User: Which surface does this 81-residue minibinder cover on its target, an N-acetyltransferase domain-containing protein from Actinomycetes?

Target: MRLYTPADADALAALLTGSSWPFHGRPGVDAEAARGMTGGFHGDGVRAFWIGGALGVIRLVDLGDPTAVVDLRIAAAHRGRGLGPAALRFATSYAFAGFPGLRRVEGVTRLDNTAMRAVFTRCGYVKEGHHRRAWPAAGTWHDAITYAVLREDWASGTTTPVDWAS

Starting binder: KVAKFSFSVDDDVPFYYMYWQRLKRRIEAKGGDPDSILVIVRDPDGEKKVVSVSTMDKIFDILSNNPINKETLEKVKELLK

Modelled complex:
Amino acid sequence: MRLYTPADADALAALLTGSSWPFHGRPGVDAEAARGMTGGFHGDGVRAFWIGGALGVIRLVDLGDPTAVVDLRIAAAHRGRGLGPAALRFATSYAFAGFPGLRRVEGVTRLDNTAMRAVFTRCGYVKEGHHRRAWPAAGTWHDAITYAVLREDWASGTTTPVDWAS
Amino acid sequence: KVAKFSFSVDDDVPFYYMYWQRLKRRIEAKGGDPDSILVIVRDPDGEKKVVSVSTMDKIFDILSNNPINKETLEKVKELLK
């Protein structure tokens, strides 16, 4: 995993324009939108990393908060090859090891993004919320699922389930 | 401590919309004022603007309920003048 820097902006734009993104805000990203997105991959509280050189990107935001949020994109041609779990495990360890005030890492995805939901589960993330009609994409409102991992579970290799009976 | 929210209008709207709502709820849960959030938006031309919380809500209303195209981004740019 190689750290993203502002010098990588053109390569990031190429990744974004070069794939369809069916579970993000828009499936196609044109060159203008891709250029506008690059500012969100660096800066205060943000760290992003290249997956396999240029096969995808993972970013952590809000690293100065007790909860950081993770976002993952893998180029369409390289999905389903174990890159997602490897990247998420790396980013999770980077966050907890590098940011001692961090209590948990959170991610959100669409209910119907079964591949990303499996990535969360394989990496020890636990479903914490089902947000009905909370994900706006192309004029349609989809359900979103939130997942998180706790520092103590990451440190000890355990998975503490949510007690939904409360 | 001043909570901060940074967003580029070209970035992934659903991801940042969920994050925005969560941030406001977290501040309210602690007895804080969500209107105190320092909000920085990068507009369609790449310019950073400090905006009110109510303006950020209007921006997300536009971006969430419309196709993301040049017309929609011009509406957002007008709010940022």
């Amino acid at each position: 995993m190689r750290l993203y820097t502002p010098a990588d902006a053109d390569a990031l734009a190429a990744l974004l324009t070069g794939s369809s993104w069916p579970f993000h805000g828009r499936p196609g990203v044109d060159a203008e939108a891709a250029r506008g997105m690059t500012g969100g991959f660096h800066g205060d509280g943000v760290r992003a990393f290249w997956i396999g050189g240029a096969l995808g990107v993972i970013r952590l935001v809000d690293l100065g908060d007790p909860t950081a949020v993770v976002d993952l994109r893998i180029a369409a041609a390289h999905r389903g090859r174990g890159l997602g779990p490897a990247a998420l495990r790396f980013a999770t360890s980077y966050a907890f090891a590098g940011f001692p005030g961090l209590r948990r890492v959170e991610g959100v995805t669409r209910l119907d993004n079964t591949a990303m939901r499996a990535v969360f589960t394989r990496c020890g993330y636990v479903k914490e919320g089902h947000h009905r009609r909370a994900w706006p994409a192309a004029g349609t409102w989809h359900d979103a699922i939130t997942y998180a991992v706790l520092r103590e579970d990451w440190a000890s290799g355990t998975t503490t389930p949510v007690d939904w009976a409360s | 401590k001043v909570a901060k929210f940074s967003f580029s209008v070209d970035d992934d709207v659903p991801f940042y919309y969920m994050y925005w709502q969560r941030l406001k709820r977290r501040i309210e849960a602690k007895g804080g004022d969500p209107d105190s959030i320092l909000v920085i938006v990068r507009d369609p031309d790449g310019e950073k603007k400090v905006v009110s919380v109510s303006t950020m809500d209007k921006i997300f209303d536009i971006l969430s309920n419309n196709p993301i195209n040049k017309e929609t981004l011009e509406k957002v740019k007008e709010l940022l003048k």

Expert: It covers strands bearing valines, tryptophans and charged residues, along with neighbouring loops and a helix. Every structure and binding outcome here is computed, with no measurement behind it.

User: The first round makes binder mutations D10Y, S64A and P67L. D10 touches target A33 and G36, S64 touches target P136 and W141, and P67 has no steady partner. True or false: predicted binding is weaker than at the start.

Expert: False; it is predicted to be tighter, and this becomes the baseline, the best design so far. Y10 and A64 keep the old contacts, Y10 adds a hydrogen bond to target E32, and L67 reaches target A138. Broader coverage may help, though no mutation can be credited alone.

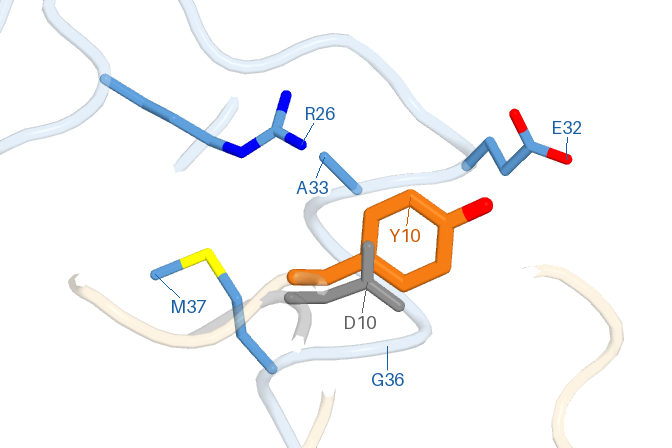
Binder D10Y, with the old side chain gray, the new one orange, and target R26, E32, A33, G36 and M37 blue. These views use one predicted model apiece and draw its polar contacts as dashes; a bond that most other predictions lack is treated as absent in the text.

User: Binder loop residue I68 rests against target R26, while V2 has no regular contact. Would you expect V2Q with I68P to loosen the hold?

Expert: No, the modelled hold tightens, and both carry forward. P68 meets target R26 and A138, and the backbones of binder P68 and Y10 now hydrogen-bond to that arginine. Proline may steady the loop in a useful shape.

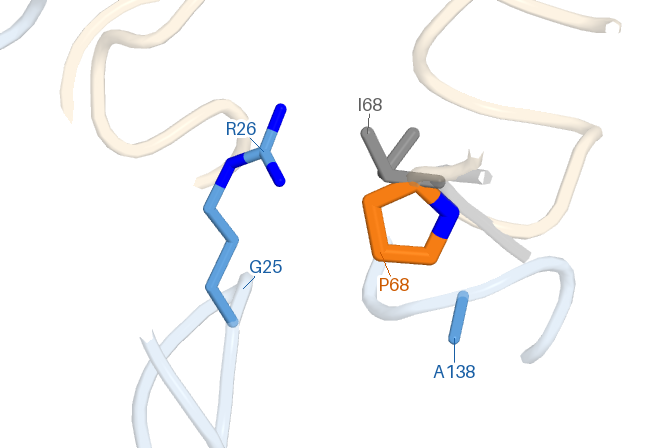
Binder I68P beside target G25, R26 and A138.

User: Binder S8, on the first strand, hydrogen-bonds to the backbone of target G36. M18, on the first helix, lies against target V108, H131, A134, W135 and A144. Report the expected outcome of S8D with M18I.

Expert: Binding is likely much impaired, so the baseline stays. D8 touches target M37 but lacks the hydrogen bond, and I18 misses target W135 and A144. Either loss could matter.

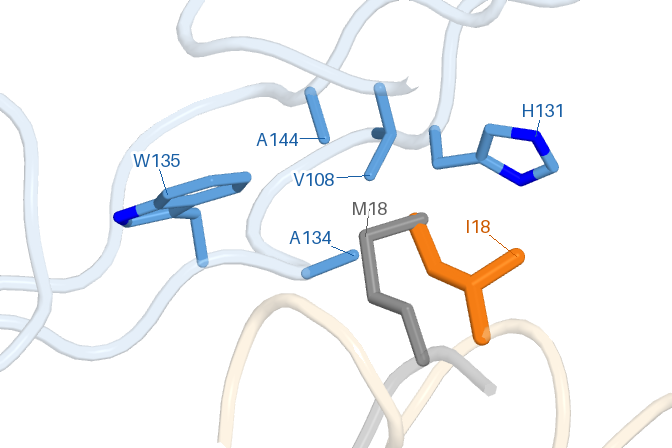
Binder M18I among target V108, H131, A134, W135 and A144.

User: Binder Y17, on the first helix, leans on target P136 and W141, while L73, on the third, grazes target R26. True or false: Y17E with L73F weakens predicted binding.

Expert: True, by a wide margin, and neither is kept. F73 still only grazes target R26, E17 has no lasting contact, and the binder shifts position. A charged glutamate probably replaces an aromatic ring poorly against proline and tryptophan.

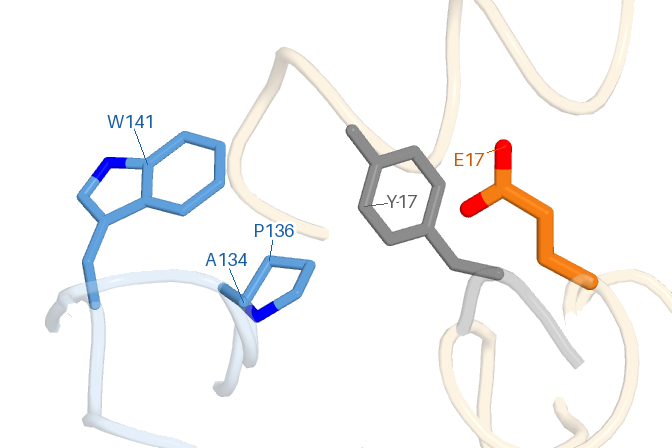
Binder Y17E near target A134, P136 and W141.

User: Binder S8 bonds to the target G36 backbone, and the binder's own R26, on the first helix, forms salt bridges with target D62 and D65. Would you expect S8F with R26L to loosen the hold?

Expert: Yes, the predicted hold loosens greatly, and the pair is dropped. No reliable bound arrangement emerges, so the new contacts are unknown. Neither nonpolar side chain can supply the old polar interactions, which may explain it.

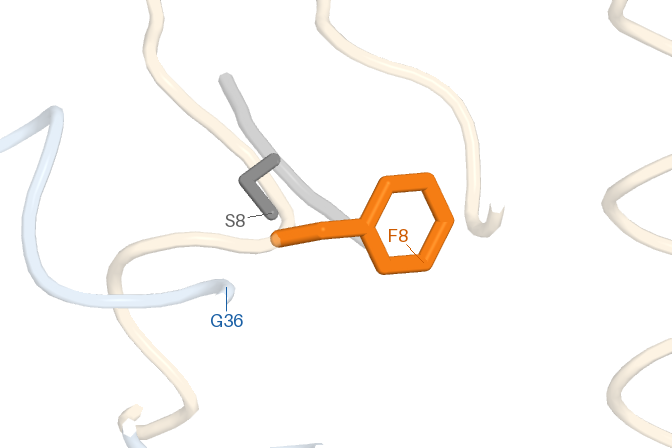
Binder S8F, laid onto the earlier design's pose, beside target G36.

User: What is the expected outcome of M18Y alone, replacing the binder methionine that lies against target V108, W135 and their neighbours?

Expert: Binding is likely comparable, so the baseline stands. Y18 keeps target V108, reaches target T146 and hydrogen-bonds to target E106, but gives up methionine's other contacts. The gains and losses may cancel.

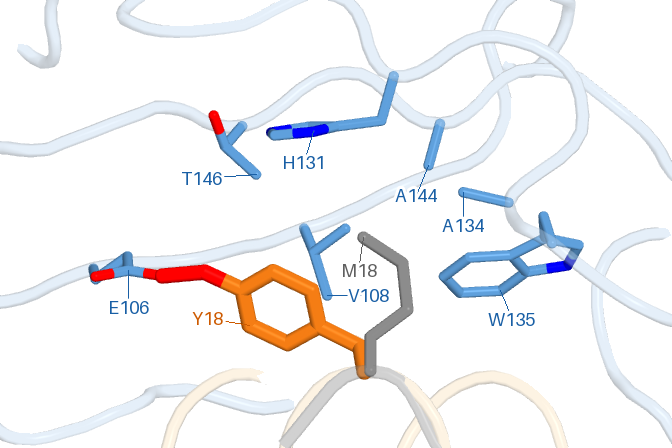
Binder M18Y with target E106, V108, W135 and T146 among the residues shown.

User: Binder Y10 contacts target R26, E32, A33 and G36. On the first helix, P14 meets target G25, W135 and P136, and F15 meets target V61, V69 and D71. True or false: Y10I, P14A and F15L together weaken binding.

Expert: True, predicted binding is far weaker, and all are discarded. The binder cannot be placed with confidence. Shrinking these side chains plausibly removes too much packing, but their effects cannot be separated.

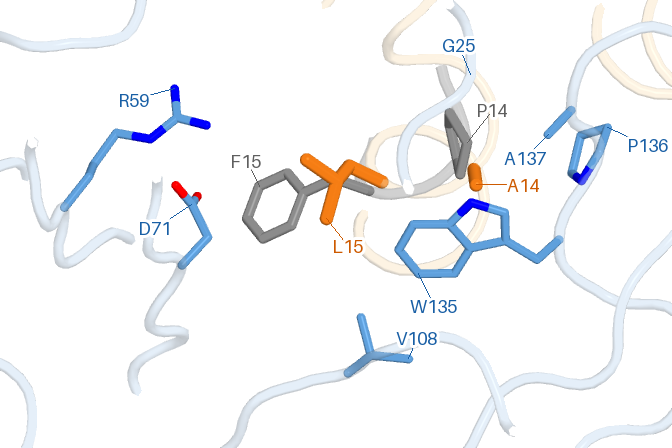
Binder F15L and P14A near target G25, D71, W135 and P136.

User: On the first helix, binder Y19 hydrogen-bonds to target D62, and binder R26 pairs with target D62 and D65. Would Y19L with R26K loosen the hold?

Expert: No, it is predicted to tighten, giving a new baseline. L19 settles against target V61 and V69, while K26 keeps the salt bridge to target D65. Covering the valines with leucine may outweigh the lost polar contacts.

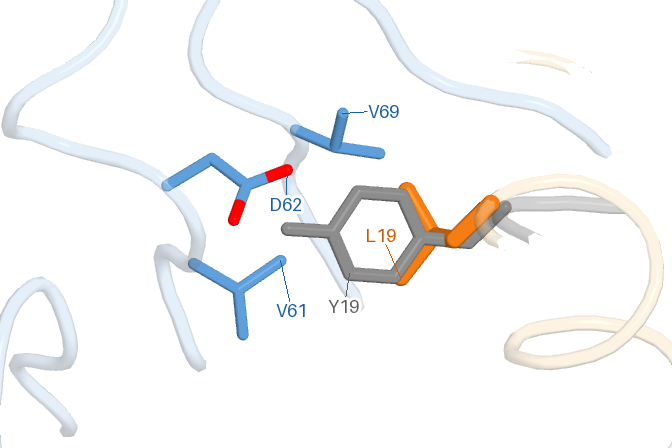
Binder Y19L beside target V61, D62 and V69.

User: Binder F15 and L19 share target V61 and V69, with F15 also touching target D71. L73 currently has no steady partner. Report the expected outcome of F15Y, L19V and L73V.

Expert: Binding is likely far poorer, and the baseline is unchanged. There is no dependable complex to inspect. An added hydroxyl and a shorter side chain might together spoil the fit over the valines.

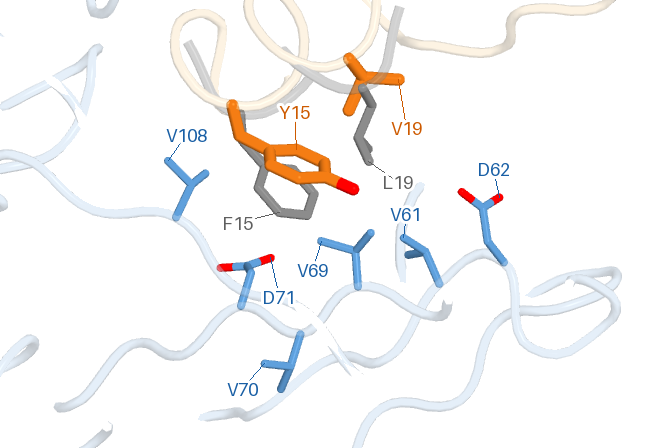
Binder F15Y and L19V near target V61, D62, V69 and D71.

User: Take binder F15Y alone, at that same patch. True or false: it binds less tightly than the baseline.

Expert: True, computed binding is weaker, so F15 stays. Y15 retains target V69 and D71 but loses target V61, suggesting that the hydroxyl fits poorly. The drop is smaller than in the previous round, so L19V, L73V or both probably contributed there.

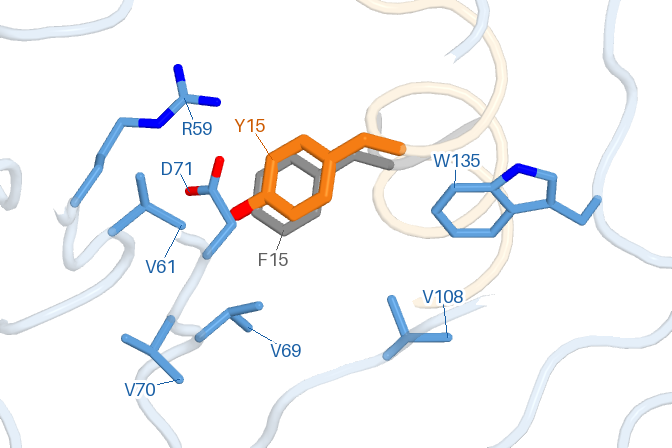
Binder F15Y among target R59, V61, V69 and D71.

User: Binder loop residue D12 touches target H24, bonds to the target G25 backbone and pairs with target R73, close to the like charge of target D71. Y17 rests on target P136 and W141, and L19 on the valines. Would you expect D12Q, Y17T and L19N to loosen the hold?

Expert: Yes, sharply in the prediction, and none is kept. The binder's placement becomes uncertain. Removing a charge pair while making two packing residues more polar is a plausible cause.

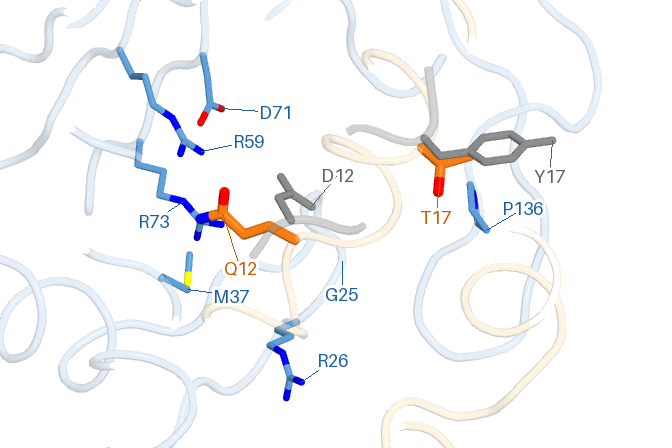
Binder D12Q and Y17T, laid onto the earlier design's pose, near target G25, D71, R73 and P136.

User: Binder R42, on the second strand, makes no consistent target contact. What is expected of R42Q?

Expert: Likely similar binding, so R42 remains. Q42 hydrogen-bonds to the target G36 backbone and binder P68 gains contact with target A138, but binder L19 loses target V61. These changes may offset each other.

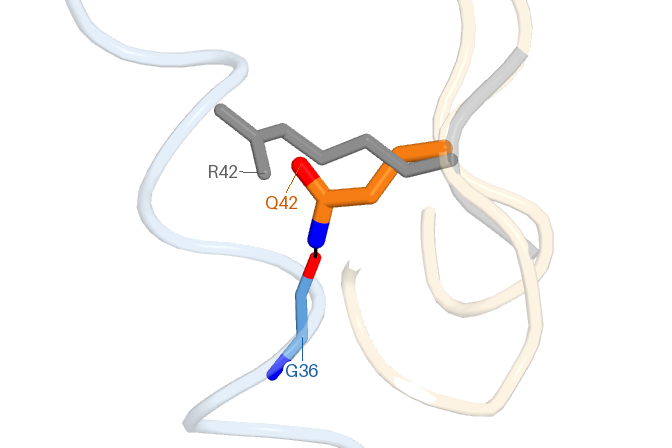
Binder R42Q beside target G36.

User: Binder D12 engages target H24, G25 and R73, and F15 covers target V61, V69 and D71. True or false: D12A with F15W weakens binding.

Expert: True, predicted binding falls steeply, and both are set aside. W15 keeps the old contacts and adds target R59, while A12 only brushes target M37 and R73. Losing aspartate's hydrogen bond and salt bridge may be responsible, though tryptophan's bulk could also hurt.

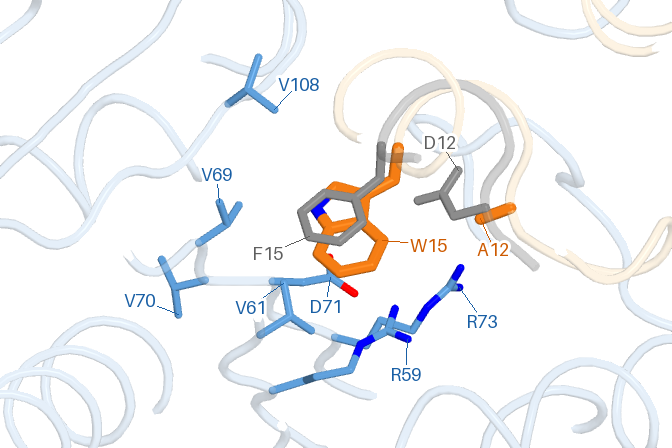
Binder F15W and D12A near target R59, V61, V69, D71 and R73.

User: On the first helix, binder R22 forms a salt bridge with target E106, and K26 with target D65. Would R22F with K26E loosen the hold?

Expert: Yes, the expected hold is much looser, so the baseline stays. Modelling yields no trustworthy docking position. Removing one positive charge and reversing another probably suits this acidic patch badly.

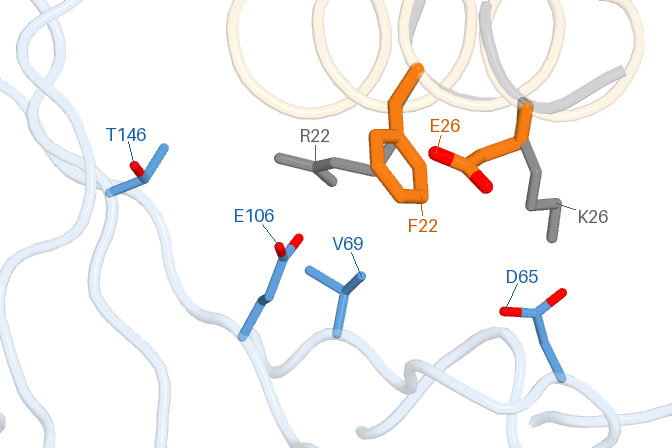
Binder R22F and K26E, laid onto the earlier design's pose, near target D65, V69, E106 and T146.

User: Binder M18 now touches target V108, W135 and A144. Report the expected outcome of M18Y on this baseline.

Expert: Binding is likely improved, and the mutation carries forward. Y18 again hydrogen-bonds to target E106 and touches target V108 and T146, while binder K26 gains a salt bridge to target D62 and binder P68 meets target A138. Only Y19L and R26K distinguish this from the earlier, neutral M18Y round, so they may let the tyrosine pay off. Its own contacts do not explain the difference.

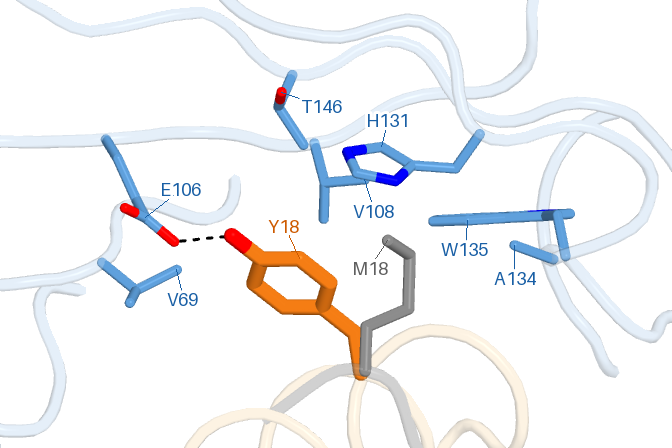
Binder M18Y among target V69, E106, V108, W135 and T146.

User: Binder Y10 hydrogen-bonds to target E32 and, through its backbone, target R26, while touching target A33 and G36. L73 skims that same arginine. True or false: Y10H with L73Q weakens binding.

Expert: False; predicted binding is roughly equal, and the baseline stands. H10 keeps the packing and backbone bond but loses the hydrogen bond to target E32, which Q73 only skims. That bond therefore seems dispensable.

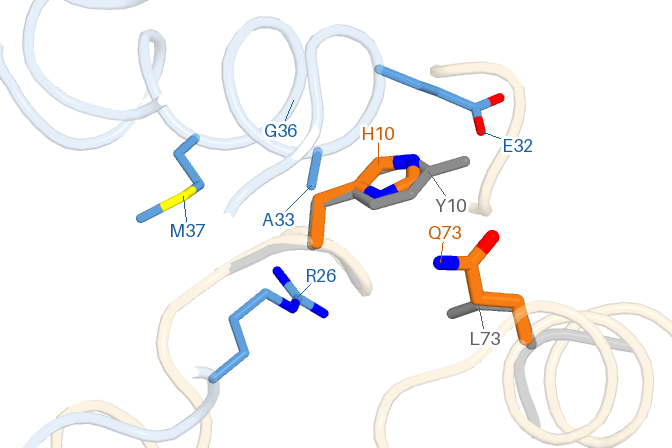
Binder Y10H and L73Q near target R26, E32, A33, G36 and M37.

User: Which design is best overall?

Expert: The one carrying V2Q, D10Y, M18Y, Y19L, R26K, S64A, P67L and I68P. It is predicted to bind far better than the start, with a confidently modelled interface.

Final binder: KQAKFSFSVYDDVPFYYYLWQRLKRKIEAKGGDPDSILVIVRDPDGEKKVVSVSTMDKIFDILANNLPNKETLEKVKELLK

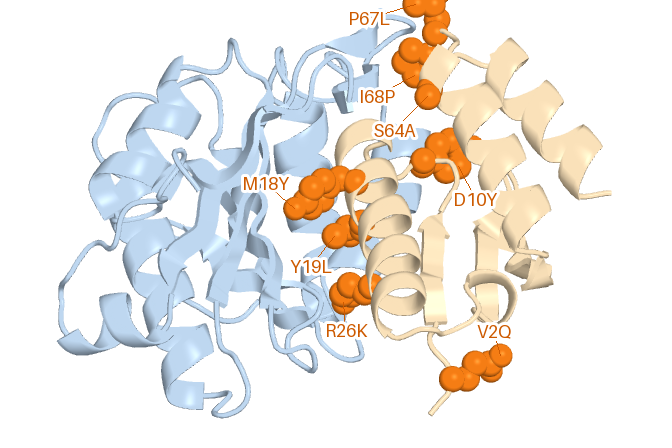
The whole final complex, with the target pale blue, the binder pale orange and side chains that differ from the start as orange spheres.

User: What does this target want from a binder?

Expert: The predictions favor an interface carried by the binder's first helix. They favor nonpolar F15 and L19 over the target's V61 and V69 patch, P14 and Y17 against the target's tryptophans and P136, and positive charges at 22 and 26 facing target D62, D65 and E106. With binder L19 and K26 present, tyrosine is preferred at 18, bonding to target E106.

Around that helix, they favor binder S8 and D12 for hydrogen bonds to the target backbone, a ring at 10 against the target helix, small A64 beside target W141, and L67 and P68 near target A138.

They disfavor tyrosine at binder position 15. They also argue against stripping the charges at 12, 22 and 26, replacing S8, or putting small or charged side chains in place of the helix's packing residues, though those warnings rest on combined mutations.